The target is an ABC transporter permease from Bacillus toyonensis, or possibly a single domain of it, and its partner is a 72-residue helical minibinder.

Target sequence: MADSTKASGFRALASFIQPVFASFPLKLMFMNVQFDLKKEYELPSTFVPKSGGVYTVSANAAFNPENLTKNSLVILNIHVNDILVATNNELFVSGMGTLIIEVNTIIQLKAKDRVEVFILALDNGRVFPASSSSSFMTSFQAIRSPSPL

Starting binder sequence: MKDIREAAAKLFGFKGPLEEQLEFLREIKNNPLVRRETRRQIRLYLRNKHGMSDEEIEERQDEVFSALDAEQ

The site on the target is largely hydrophobic, built from F16, I17, P19, F21, F24, M29, M31, L43 and P44, with charges at K27, E66 and R126. All structures and binding outcomes described here come from computation, and none has been measured. Each design is made from and compared with the template, the best sequence so far.

The first design is E20D+E37R. In binder helix 2, E20 touches target I17 and forms a salt bridge with target R126. In helix 3, E37 pairs with target K27 and lies against target M29 and P44. The substitutions are expected to reduce affinity sharply, and the binder cannot be placed reliably. Arginine probably repels the lysine that glutamate attracted, although the pair does not isolate this effect.

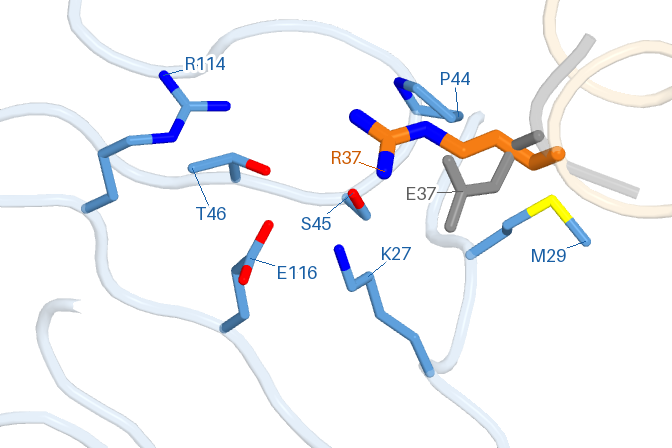
E37R near target K27, M29 and P44, with the old side chain in gray, the new one in orange and target residues in blue. Each close-up shows one of several predicted models, with close polar atoms joined by dashes; the discussion ignores those that don't recur across predictions.

In K15L+Y45H, the binder exchanges a loop lysine touching target E66 and a helix 3 tyrosine resting on target F21 and F24. The result is a predicted loss. The binder shifts, L15 meets target F21, and H45 keeps only target F24. The smaller, more polar histidine may cover the aromatic patch less well.

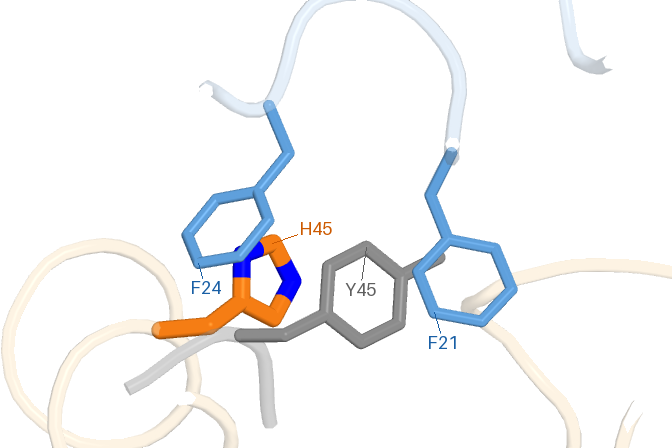
Y45H beside target F21 and F24.

E37A alone removes the carboxylate paired with target K27 and most of the chain lying on target M29 and P44. A large loss is predicted, with no dependable binding orientation. Alanine introduces neither bulk nor repulsion, so the glutamate itself appears to be needed.

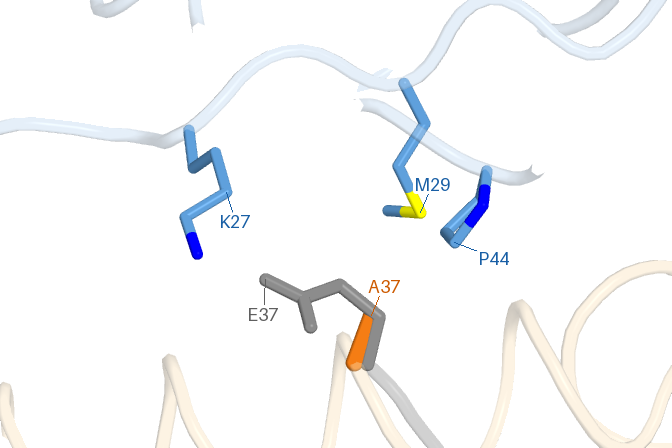
E37A with target K27, M29 and P44.

E37W puts a large aromatic ring in place of the same salt-bridging glutamate. This too is expected to reduce affinity greatly, and the arrangement of the complex is uncertain. Extra hydrophobic surface apparently cannot replace the charge pair, and the ring may not fit.

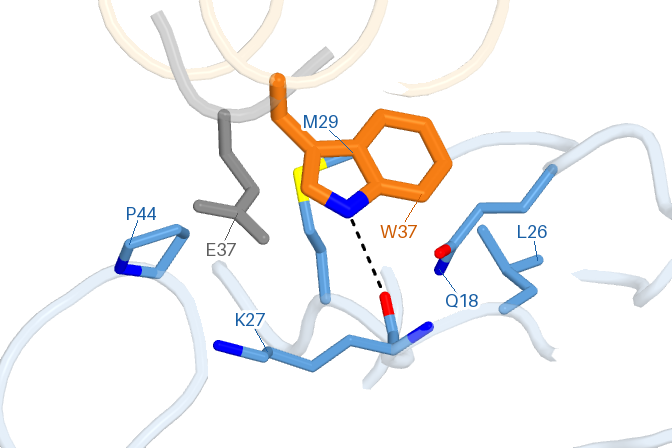
E37W among target Q18, L26, K27, M29 and P44.

P17M alters the binder loop before helix 2, where proline only grazes target R126. The predicted gain is large. M17 reaches target P19, E66, N124 and G125, and its backbone forms a hydrogen bond to that E66. Binder F12 and Q21 also pick up contacts with target F21. A long, flexible side chain probably fills space that proline left empty, while removing the ring frees the backbone. P17M enters the template.

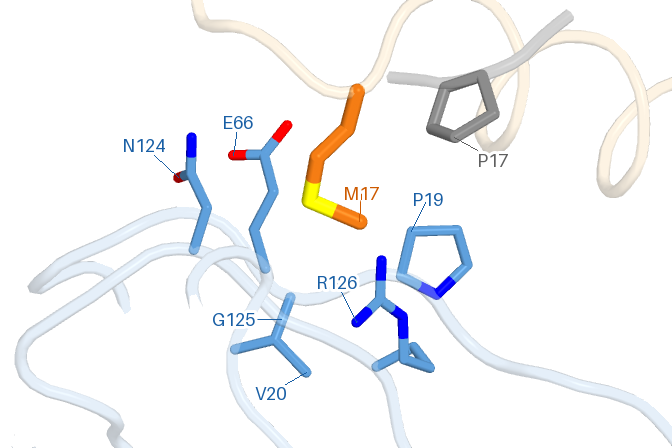
P17M near target P19, E66, N124 and G125, with the earlier binder superimposed on the new pose.

M17F+V34L changes that methionine together with a helix 3 valine seated on target F16, M29 and M31. Predicted affinity falls steeply. F17 loses target N124 and the backbone hydrogen bond, while L34 trades target M29 for P44. A rigid ring may follow the surface less closely than methionine, or leucine may crowd its site.

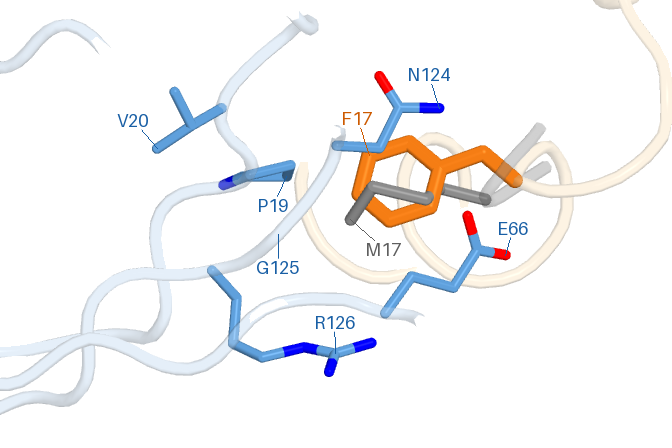
M17F with target P19, E66, N124 and G125.

L44E places a charge in binder helix 3, where leucine touches target F24. It is expected to reduce affinity substantially. Glutamate still meets that ring, but the distant binder M17 loses its hydrogen bond and its contacts with target P19 and N124. The cost may therefore reflect how this template sits as a whole, since the local contacts do not explain it.

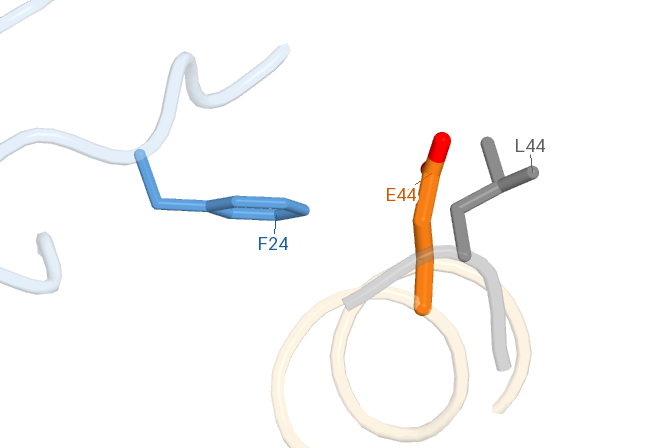
L44E next to target F24.

E20D+V34T shortens the acid paired with target R126 and adds a hydroxyl at the position contacting target F16, M29 and M31. Together they are expected to enhance affinity. D20 keeps the salt bridge and touches target I17, T34 stays on both methionines, and binder F24 gains target Q18. The shorter acid may allow closer seating while threonine preserves valine's shape, but their contributions cannot be separated. Both are carried forward. E20D also appeared in the first design, which strengthens the case that E37R caused that predicted loss.

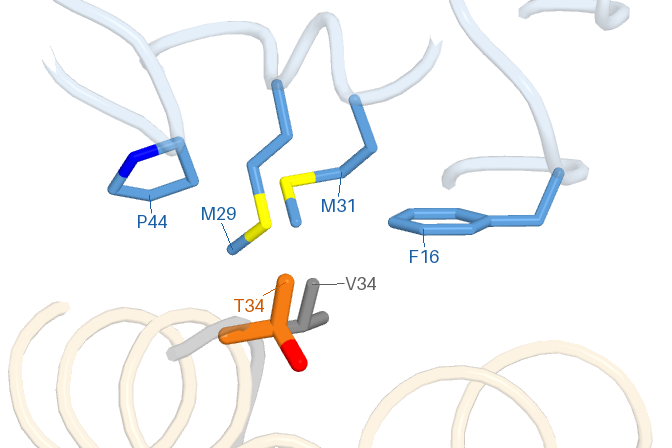
V34T with target F16, M29, M31 and P44.

The next design, F12W+L33N, replaces a helix 1 phenylalanine on target F21 and a helix 3 leucine on target L43. A large predicted loss follows, and no trustworthy complex emerges. Tryptophan may be too bulky, or asparagine too polar for a leucine partner.

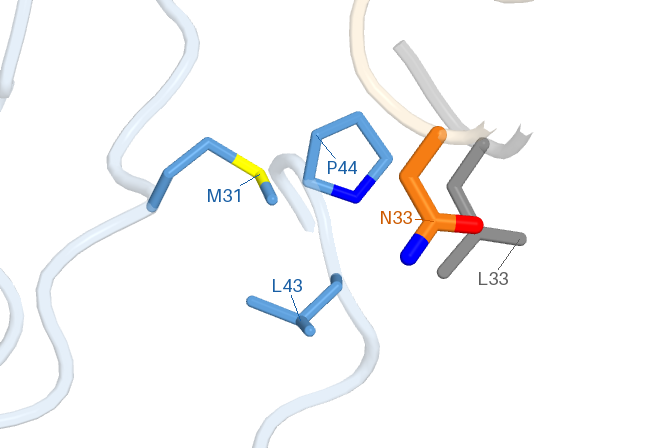
L33N near target M31, L43 and P44.

F12P+E37I removes the same binder phenylalanine from target F21, along with the glutamate paired with target K27. Affinity is expected to drop markedly. The binder moves, P12 makes no lasting contact, and I37 only brushes target P44. The missing salt bridge fits the earlier results at position 37, and proline may also disturb helix 1.

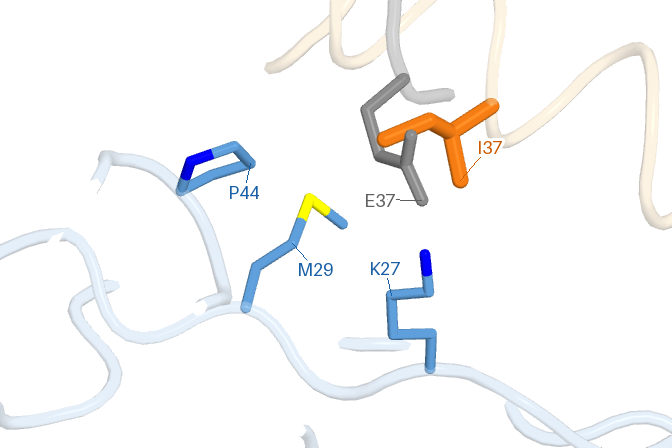
E37I beside target K27, M29 and P44.

F12I+F14H exchanges two binder rings that touch target F21, with loop residue F14 also reaching target N124. The predicted loss is again large. Both replacements keep those partners, and H14 adds a hydrogen bond to target E66, but binder M17 leaves target E66 and G125. Histidine may compete with methionine for this corner, so a new hydrogen bond need not be a net benefit.

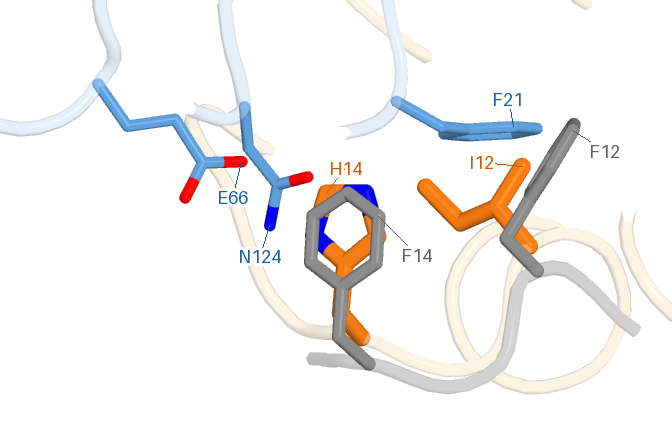
F14H and F12I with target F21, E66 and N124.

In T34I+T38V, two helix 3 threonines become hydrophobic. The first touches target M29 and M31, and the second lies at the fringe of target M29. The pair is expected to reduce affinity severely, leaving the binder's position unresolved. One possibility is that the larger isoleucine crowds the methionines.

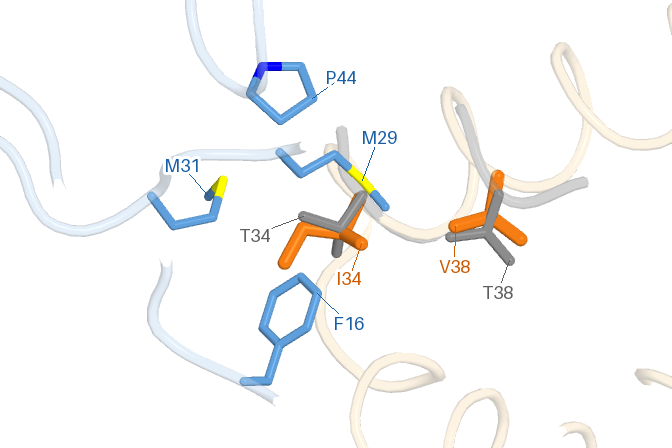
T34I and T38V near target F16, M29, M31 and P44.

F14T+Q21H removes the loop ring on target F21 and N124 and replaces a helix 2 glutamine that scarcely reaches target P19. This brings a predicted gain. T14 has no persistent target contact, H21 rests against target P19, and binder F24 extends to target M29. The histidine ring may supply a useful surface for the proline, or the smaller loop residue may let helix 2 settle. Both substitutions join the template.

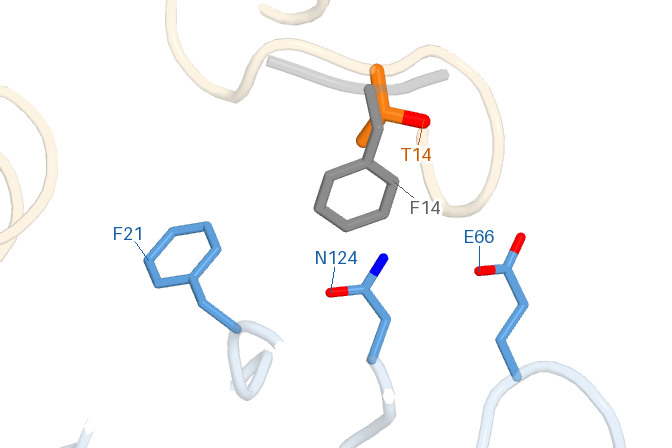
F14T with target F21, E66 and N124.

E27A+L44E trims a helix 2 glutamate lying on target F16 and changes a leucine that now only skims target F24. Predicted affinity is essentially unchanged, and the template is kept. A27 still touches target F16, suggesting that the carboxylate is dispensable. E44 remains peripheral, which may explain why it is tolerated here, although E27A could be masking a cost.

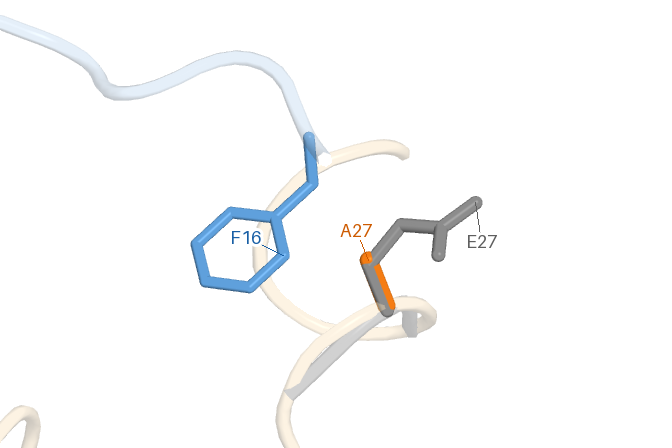
E27A against target F16.

T34A+V64A shrinks the threonine, which in this template meets target F16, M29 and M31, and a helix 4 valine with no regular target contact. Little change in affinity is expected, so neither is adopted. A34 retains only target F16, and A64 stays clear of the interface. The methionine contacts at position 34 seem not to be essential in this setting.

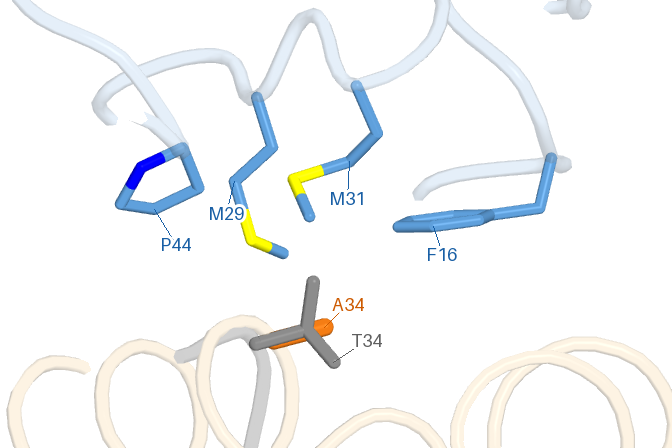
T34A, from T34A+V64A, with target F16, M29, M31 and P44.

T34A+L44E combines the substitutions at the threonine on target F16, M29 and M31 and the leucine at the edge of target F24. The combination gives a predicted loss. A34 makes only glancing contact with target F16 and M29, and E44 remains marginal. Each was tolerated with a different partner, so small costs along helix 3 may be adding up.

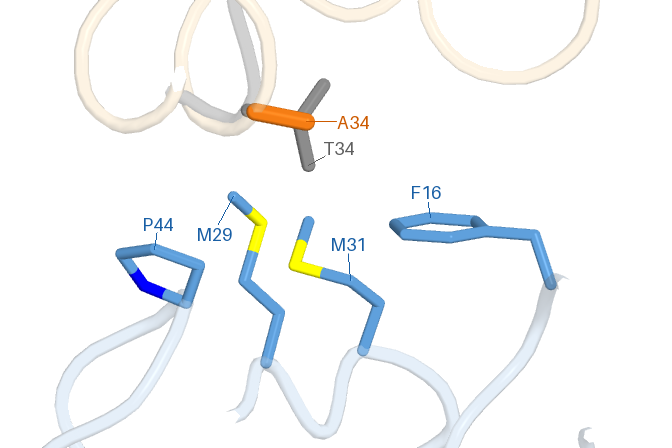
T34A, from T34A+L44E, near target F16, M29, M31 and P44.

Q41R replaces a helix 3 glutamine that lies against target K27 and forms a hydrogen bond to its backbone. It is expected to reduce affinity drastically, and no credible placement is found. Arginine probably disrupts the geometry of that bond while bringing positive charge close to the lysine.

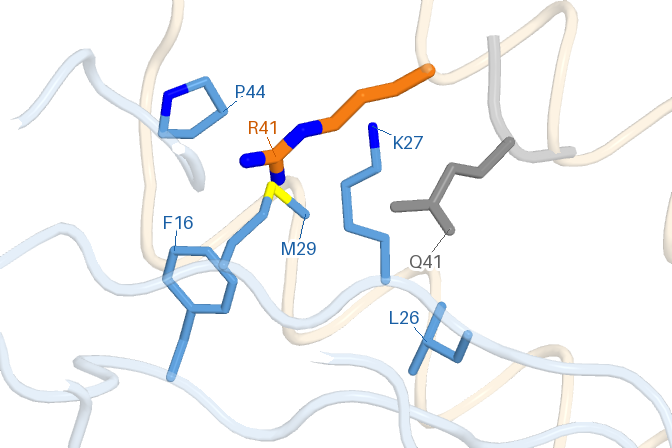
Q41R near target L26, K27 and M29, with the variant superimposed on the template's pose.

T34I alone enlarges the side chain facing target F16, M29 and M31. The outcome is a predicted loss. I34 keeps those partners, but binder F24 loses target Q18 and M29, and binder M17 loses target P19. Extra bulk may prop the binder away from the surface, consistent with the earlier designs carrying leucine or isoleucine here.

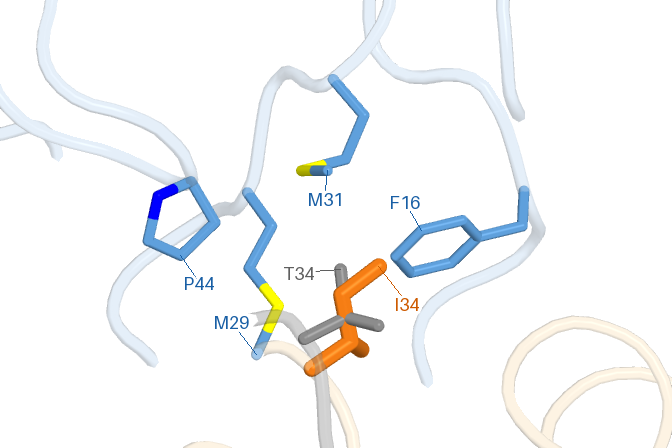
T34I with target F16, M29, M31 and P44.

F24V+L33V shrinks the helix 2 phenylalanine spanning target F16 through P19 and M29, and the leucine on target L43. A large loss of affinity is predicted. V24 reaches only target F16 and P19, whereas V33 keeps target L43 and adds P44. Loss of the broad ring is the likelier cause, though it is not tested alone.

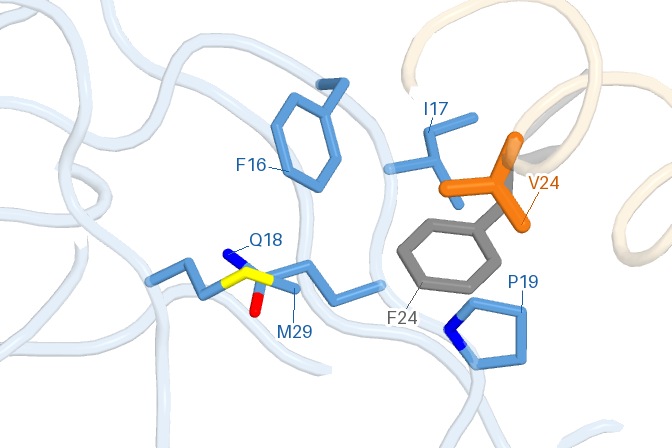
F24V with target F16, I17, Q18, P19 and M29.

The best design overall is F14T+P17M+E20D+Q21H+V34T, with a confidently modelled interface and a large predicted gain over the starting binder.

Final binder sequence: MKDIREAAAKLFGTKGMLEDHLEFLREIKNNPLTRRETRRQIRLYLRNKHGMSDEEIEERQDEVFSALDAEQ

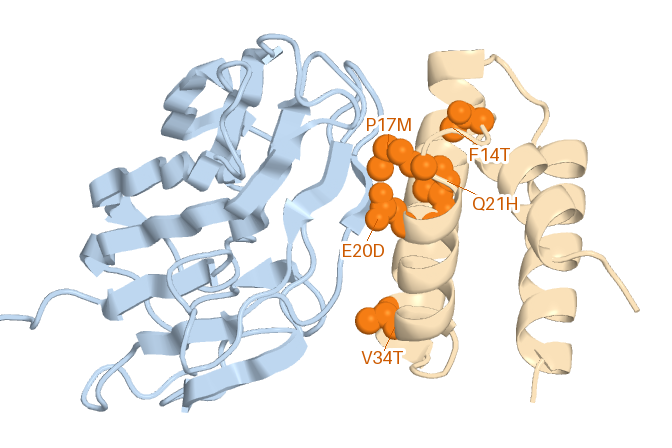
The final complex, with the target in pale blue, the binder in pale orange and side chains that differ from the start as orange spheres.

For this target, the predictions favor a binder that meets K27 with glutamate at position 37 and glutamine at position 41, and that reaches the target's P19, E66 and N124 corner with a flexible methionine at position 17. Binder position 34 is best kept compact, with threonine favored alongside an aspartate at 20 that pairs with target R126. Evidence from paired substitutions also supports phenylalanine at binder positions 12 and 24, leucine at 33, tyrosine at 45, and histidine at 21 together with threonine at 14. The predictions argue against positive charge facing target K27, any of the tested replacements for binder E37, and added bulk at binder position 34. Glutamate at binder position 44 is a risk that depends on the rest of the sequence.